Nanobody design against an EthD domain-containing protein

The site on this EthD domain-containing protein posed a problem of mixed chemistry. Its helices and loops placed hydrophobic side chains among amides and charges of both signs, so a binder had to cover nonpolar surface while leaving polar groups with partners or access to water. The binder was a 113-residue nanobody, numbered sequentially here rather than by an antibody scheme. All structures and binding outcomes came from computation, and none was measured.

Target sequence: MIKMSFAVYRRPDLTQEQFLDHWFNIHAPIAKKYAKALRIRRYVQLHGGDYEAARQMTQSRGCQPPHDGVVEIWWDSEEDRLAGAASPEGQEGGRLLQADELNFCDMSRSSVMFGVERVIIDELDG

Starting nanobody: QVQLVESGGGLVQPGRSLRLSCAASGYNVSTGAEAWYRQAPGKQRELVASIVGDSFTNYADSVKGRFTISRDNGKNTVYLQMNSLKPEDTAVYYCNVDSRKYWGQGTQVTVSS

Structure prediction before any mutation:
Amino acid sequence: MIKMSFAVYRRPDLTQEQFLDHWFNIHAPIAKKYAKALRIRRYVQLHGGDYEAARQMTQSRGCQPPHDGVVEIWWDSEEDRLAGAASPEGQEGGRLLQADELNFCDMSRSSVMFGVERVIIDELDG
Amino acid sequence: QVQLVESGGGLVQPGRSLRLSCAASGYNVSTGAEAWYRQAPGKQRELVASIVGDSFTNYADSVKGRFTISRDNGKNTVYLQMNSLKPEDTAVYYCNVDSRKYWGQGTQVTVSS
């Protein structure tokens, strides 16, 4: 499996509530409609909040300002991701997703990475 | 300055239709993201329909197949066509433009026999 992690900052003239509501209620349905064509196996939004821990850790470690959310997307392989993106319906889904990002994200501050997960501890089910 | 004026609400019998209009000024309705929300008494405001880009539309399950969102860029207006209205559609309907930033004052829709 390969995973994309996209840390996003909100458009500077939006509140966090406006950003999260658009992301979940307006943007996510696009991903849901095109997920099969794009060969997406899992799609998760991590919604940021006003957590004291984030502010304190940013200060104590000298980090960049906290981002407003993270989308995480999984594919079976890089080959599957590319095949989905190249398909006719996948191209339409990708175009719509990318265009809608301009409606609520500050892409110039946002950061994307791809990688492979290495599970070290997993006690969620038990 | 952005202004949104909703119109087209009213009292109708179940099974009838209404068309809501949201005329925008100070904001150009085009390939962005626009939506209709509604709020019934004692309930949270909920998304009814959205339109993104050229033609991507999405609907709440409770209205799918009955309601249609559209826009006319020449008139700078967003529409909600509401067919086969039910008493549970009774609510104040709000137009939203520019990714949840701007809201109209709302228009009442009441569906009652």
């Amino acid at each position: 499996m390969i995973k994309m992690s996209f840390a996003v900052y909100r458009r500077p003239d939006l509140t966090q509530e406006q950003f999260l509501d658009h992301w979940f209620n307006i943007h996510a349905p696009i991903a849901k409609k095109y997920a099969k064509a794009l060969r997406i196996r899992r799609y998760v939004q991590l919604h940021g909040g006003d957590y004291e821990a984030a502010r304190q850790m940013t200060q104590s470690r000298g980090c960049q300002p906290p981002h407003d959310g993270v989308v995480e997307i999984w594919w079976d392989s890089e080959e599957d991701r590319l095949a989905g993106a190249a398909s006719p319906e996948g191209q339409e889904g990708g175009r719509l997703l990318q265009a809608d990002e301009l409606n609520f994200c500050d892409m110039s501050r946002s950061s994307v990475m791809f990688g492979v997960e290495r599970v070290i501890i997993d006690e969620l089910d038990g | 300055q952005v202004q949104l004026v909703e119109s087209g609400g009213g009292l109708v019998q179940p099974g009838r239709s209404l068309r809501l209009s949201c005329a925008a000024s100070g904001y150009n309705v085009s390939t962005g993201a626009e939506a209709w929300y509604r709020q019934a008494p004692g309930k949270q405001r909920e998304l009814v329909a959205s339109i993104v880009g050229d033609s991507f539309t999405n609907y709440a399950d409770s209205v799918k197949g009955r309601f249609t969102i559209s826009r006319d860029n020449g008139k700078n207006t967003v529409y909600l066509q509401m067919n086969s209205l039910k008493p549970e559609d009774t609510a104040v309907y709000y137009c939203n433009v520019d990714s949840r930033k701007y809201w109209g004052q709302g228009t009442q829709v009441t569906v009652s026999s």

Each variant was made from the best design so far, called the reference, and compared with it.

1. T31S with G53V seemed to help predicted binding, and this variant became the reference. In CDR2, G53 had made no steady contact, whereas valine lay against target L96, A99 and D100. S31 in CDR1 only grazed target N103. Binder A33 gained packing on that asparagine, while binder V52 lost its packing on target I30 and D100. Added nonpolar contact at position 53 was the likelier cause, though neither change was tested alone.

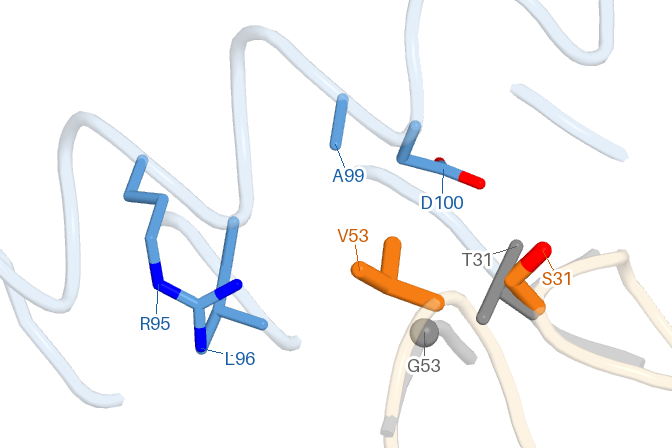
G53V and T31S near target R95, L96, A99 and D100, with old side chains gray, new ones orange and target residues blue. Each close-up shows one of several predicted models, with close polar atoms joined by dashes; the description keeps to bonds found in a majority of the models.

2. The predicted outcome of F56H was a large loss of binding. The CDR2 phenylalanine had rested among target P29, I30, K33, Y34 and L96. Histidine lost P29 and Y34, and binder V53 slipped off target D100. A smaller, more polar ring probably suited this largely hydrophobic patch poorly.

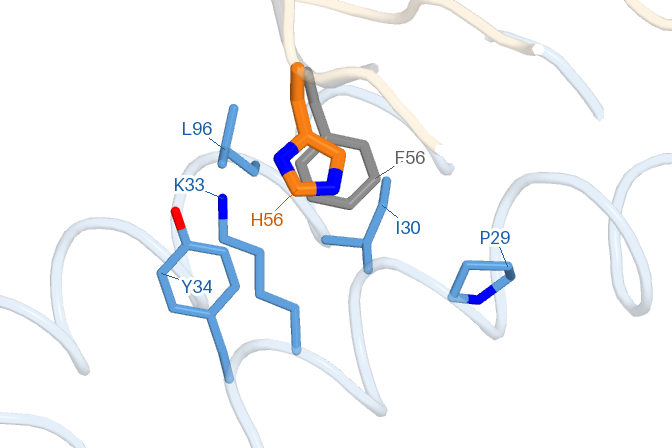
F56H beside target P29, I30, K33, Y34 and L96.

3. Modelling F56Y with K101Y gave greatly impaired binding. Like histidine, Y56 lost target P29 and Y34, perhaps because its hydroxyl was hard to accommodate. In CDR3, Y101 leaned on target Q18 but gave up the lysine's salt bridge to target D13, along with its proximity to the like-charged target R11. Either change could have caused the decline.

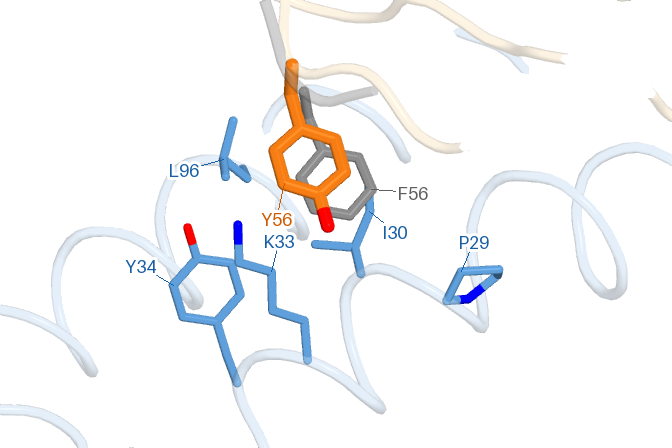
F56Y with target P29, I30, K33, Y34 and L96.

4. S99H was predicted to be strongly unfavorable. The CDR3 serine had hydrogen-bonded to target H22 and the backbone of target N103. Histidine kept those bonds and added packing against target L14 and N103, but binder A33 lost N103 and binder R100 lost its backbone hydrogen bond to target Q18. The larger ring may have displaced its neighbors.

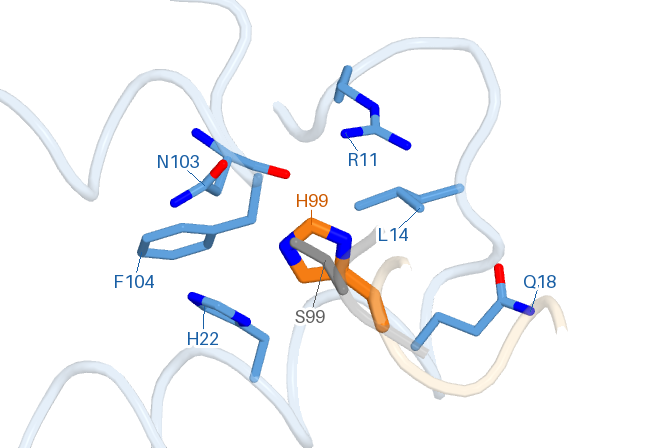
S99H among target L14, Q18, H22 and N103.

5. D98Y seemed to hurt predicted binding. This CDR3 aspartate had formed a salt bridge with target R11 while sitting near the negative target D13. Tyrosine packed against R11 and hydrogen-bonded to D13, and binder K101 no longer lay close to R11. The salt bridge was apparently worth more than the new contacts and the relief from like charges.

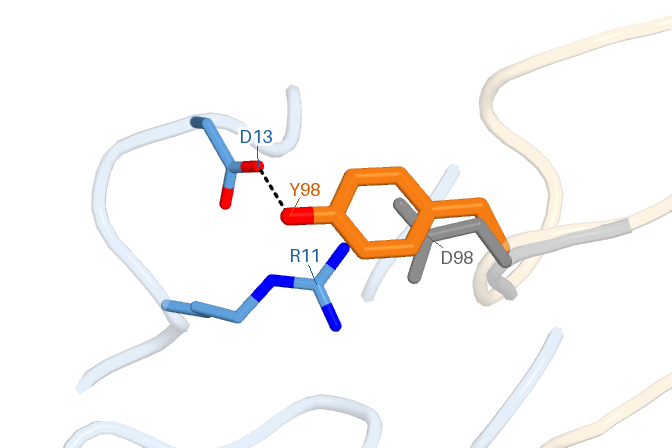
D98Y beside target R11 and D13.

6. The computed outcome of G32A with V53T was a loss of binding. Position 32 in CDR1 still only brushed target N103. T53 kept target L96 but lost A99 and D100. Binder V52 regained target I30 and D100, while binder A33 lost N103. Replacing a valine methyl with a hydroxyl plausibly weakened the packing, although removing the flexible glycine could also have mattered.

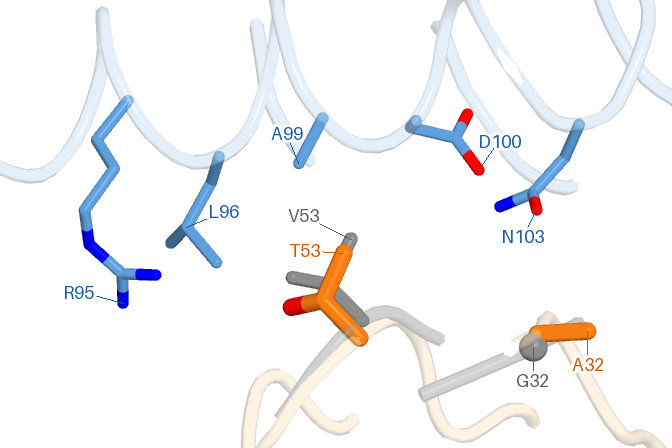
V53T and G32A with target L96, A99, D100 and N103.

7. For S50I, N58G and S99N together, the model showed severely impaired binding. In CDR2, I50 met target I26 as serine had, while G58 surrendered the contact with target P29. N99 retained serine's hydrogen bonds but not its packing on target H22. New backbone bonds appeared elsewhere, yet framework L47 left target N25 and binder R100 lost its bond to target Q18. The cost could not be assigned to any one change.

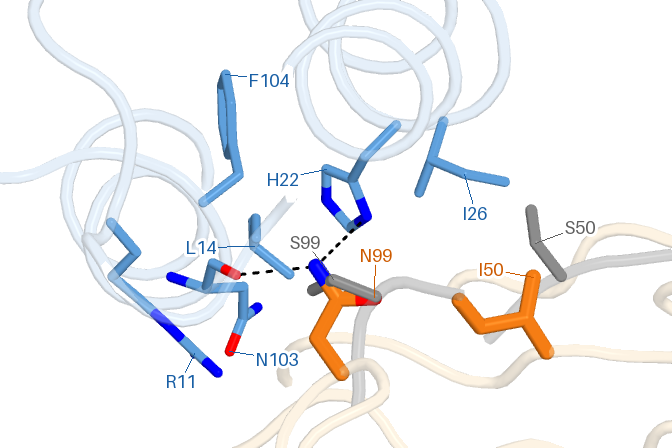
S99N and S50I near target L14, H22, I26 and N103.

8. R100N was predicted to be favorable and was carried into the reference. The CDR3 arginine had formed a salt bridge with target D21. Asparagine gave that up, kept the contacts with target Q18 and added a hydrogen bond to its backbone. Framework Y37 now reached D21, and the backbone of binder K101 bonded to Q18. A shorter polar side chain probably let the loop settle more closely.

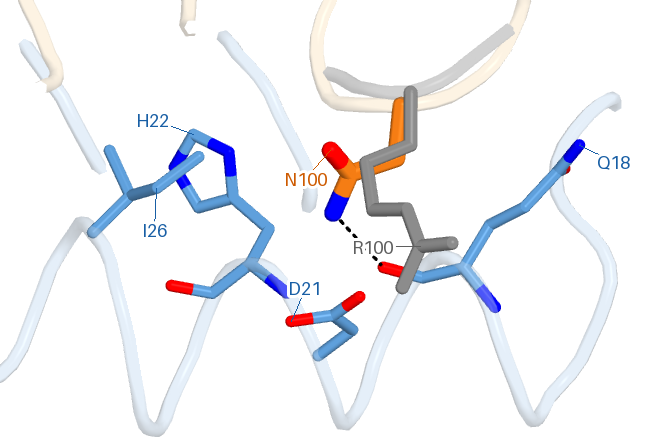
R100N with target Q18, D21, H22 and I26.

9. G32N, S50T and N100S together seemed to hurt modelled binding. N32 gained hydrogen bonds to target N103, and T50 stayed against target I26. S100 traded its contacts with target Q18 for a hydrogen bond to target D21, and the contacts just gained by binder Y37 and K101 disappeared. Releasing Q18 may have outweighed the new bonds, though the changes were not separated.

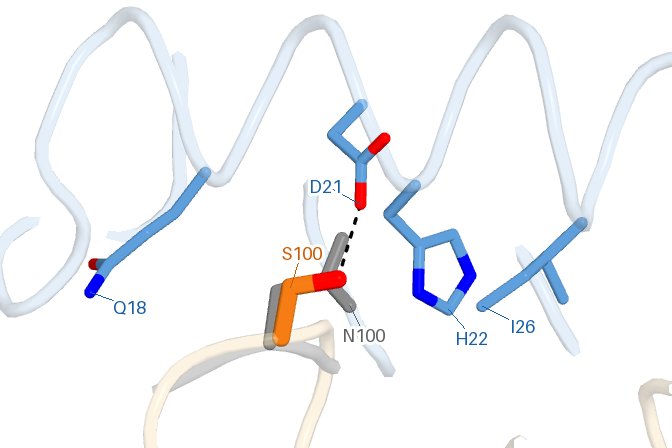
N100S beside target Q18, D21, H22 and I26.

10. The outcome of G32K with K101W was a large loss of predicted binding. K32 scarcely reached target N103. W101 rested against target Q18, but the backbone bond to that residue was gone, as were the lysine's salt bridge to target D13 and its packing on target D13 and L14. As in variant 3, losing the lysine was a plausible cause, confounded by a second change.

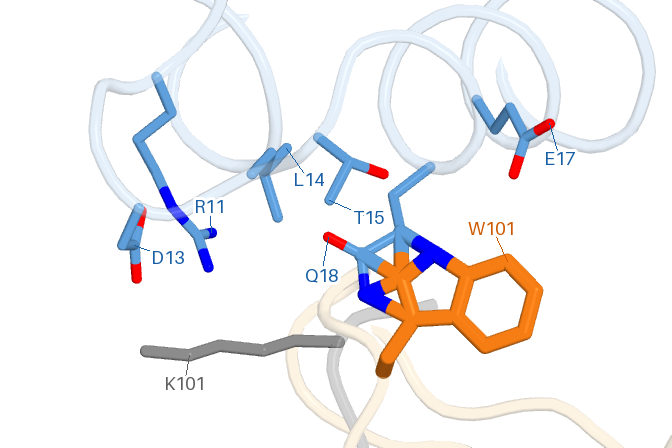
K101W near target R11, D13, L14 and Q18.

11. Modelling D98E gave impaired binding. Glutamate preserved the salt bridge with target R11 and remained near target D13. Binder V52 gained target I26, while framework Y37 lost target D21. These small shifts did not clearly explain the result, but it suggested that side-chain length mattered here as well as charge.

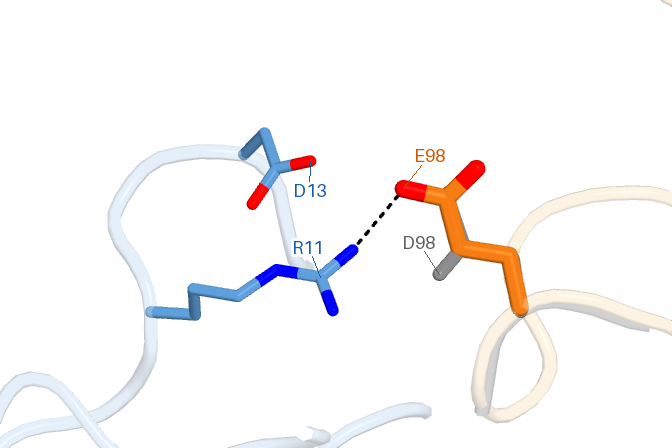
D98E with target R11 and D13.

12. V52I had no real effect on predicted binding, and the reference kept valine. That CDR2 residue had only skimmed target I26, I30 and D100. The longer isoleucine packed against I30 and D100, but binder K101 lost its backbone bond to target Q18, possibly offsetting the gain.

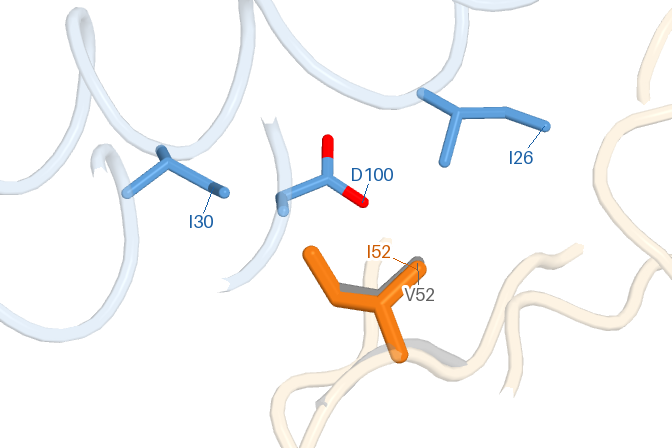
V52I beside target I26, I30 and D100.

13. S31Q, G32A and F56R together seemed to hurt predicted binding badly. The nanobody could not be placed reliably, so its new contacts were unknown. S31 and G32 had lain at the edge of target N103, whereas F56 had covered the patch around target I30 and L96. Putting a charge there was a likely problem, though an unproven one.

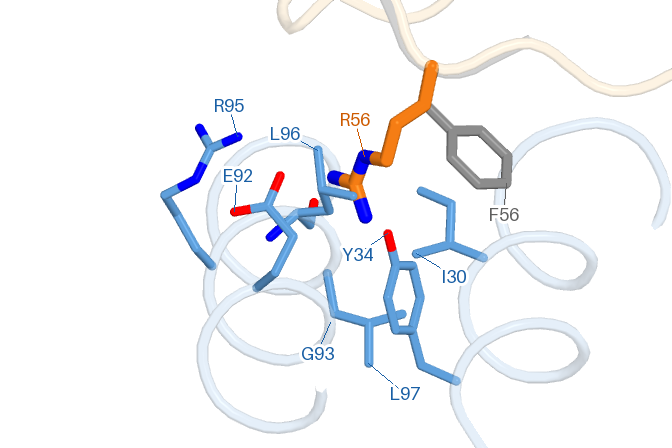
F56R, laid onto the reference pose, near target I30, Y34, R95 and L96.

14. The predicted outcome of G32Q, A35M and F56W was a loss of binding. In CDR1, Q32 and M35 turned glancing contacts into packing on target N103 and I26, respectively. W56 kept most of the phenylalanine's partners but lost target Y34. Binder N100 gained a hydrogen bond to target D21, while binder A33, Y37 and K101 all lost contacts. The combined bulk may have shifted the fit.

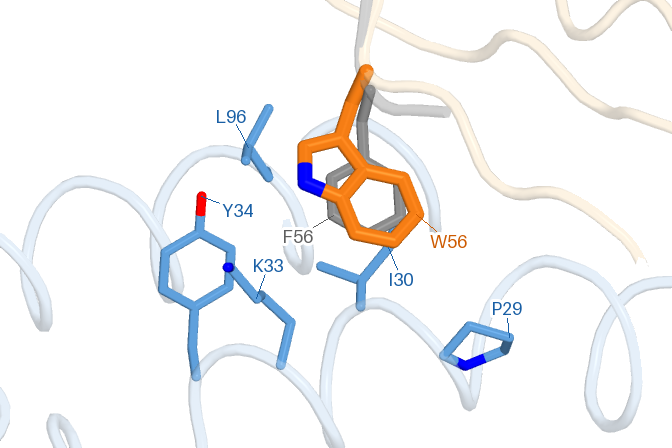
F56W among target P29, I30, K33, Y34 and L96.

15. For A33F, S50R and N58Y, the model returned greatly impaired binding. The original residues had lain against target N103, I26 and P29, respectively, and every replacement was larger. Crowding was a reasonable guess, but no trustworthy arrangement of the complex emerged to confirm it.

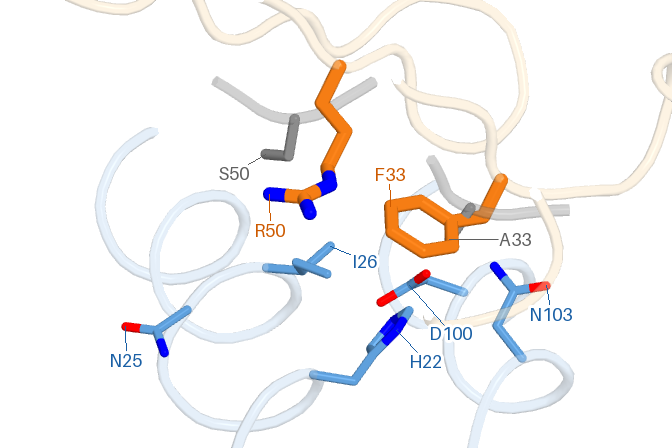
A33F and S50R with target H22, N25, I26, D100 and N103.

16. V29I, A33P and N100T were jointly predicted to be favorable, and all were kept. Position 29 in CDR1 made no steady contact before or after. P33 retained target N103 and added target H22. T100 kept a hydrogen bond to the backbone of target Q18, exchanging its other contacts there for packing on target D21 and H22. Binder V52 also gained target I30. Better cover of H22, perhaps with a stiffer CDR1, could have explained the shared gain.

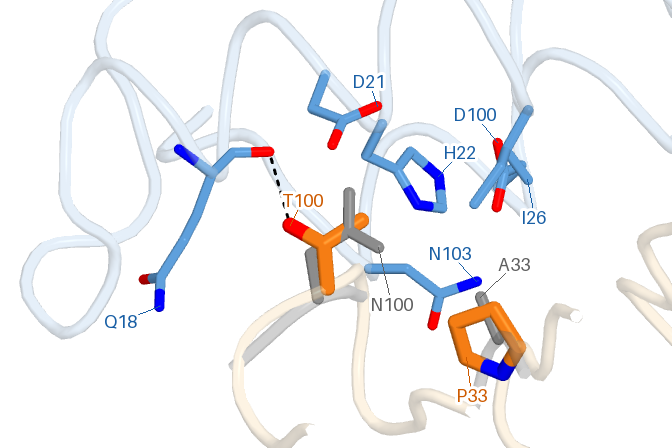
N100T and A33P near target Q18, D21, H22 and N103.

Variant 16 was the best design overall. It carried V29I, T31S, A33P, G53V and R100T relative to the start, had a confidently modelled interface, and was predicted to bind far better than the starting nanobody.

Final nanobody: QVQLVESGGGLVQPGRSLRLSCAASGYNISSGPEAWYRQAPGKQRELVASIVVDSFTNYADSVKGRFTISRDNGKNTVYLQMNSLKPEDTAVYYCNVDSTKYWGQGTQVTVSS

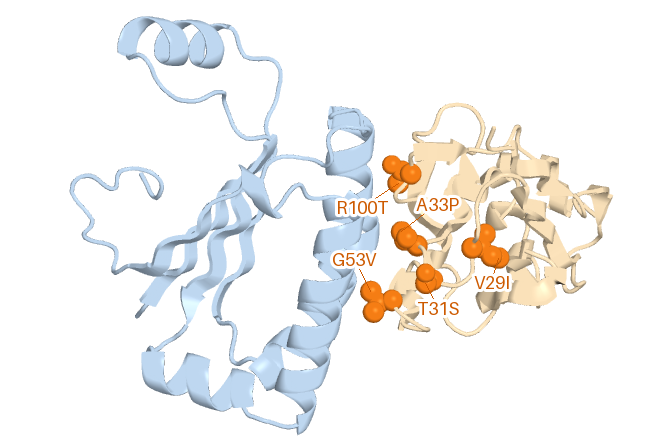
The whole final complex, with the target pale blue, the binder pale orange and side chains that differ from the start as orange spheres.

The predictions favored a binder with a hydrophobic CDR2 face and a polar CDR3. Phenylalanine at position 56 best covered target P29, I30, K33, Y34 and L96, and valine at 53 covered target L96, A99 and D100. Binder D54, never varied, paired with target R95. In CDR3, the preferred residues were aspartate at 98 for target R11, a small serine at 99 for target H22 and N103, and lysine at 101 for target D13. Position 100 did best with a short, neutral residue bonded to the backbone of target Q18. Proline at 33 suited target H22 and N103, although its evidence, like that for positions 53 and 101, came only from combined changes.

The predictions disfavored every variant that replaced binder F56, D98, S99 or K101, even conservatively. Variants that replaced binder G32 or S50 with larger residues also fared worse, always alongside other changes. Extra bulk and new hydrogen bonds generally brought no predicted benefit when they came with lost contacts to target Q18 or the patch around P29 and Y34.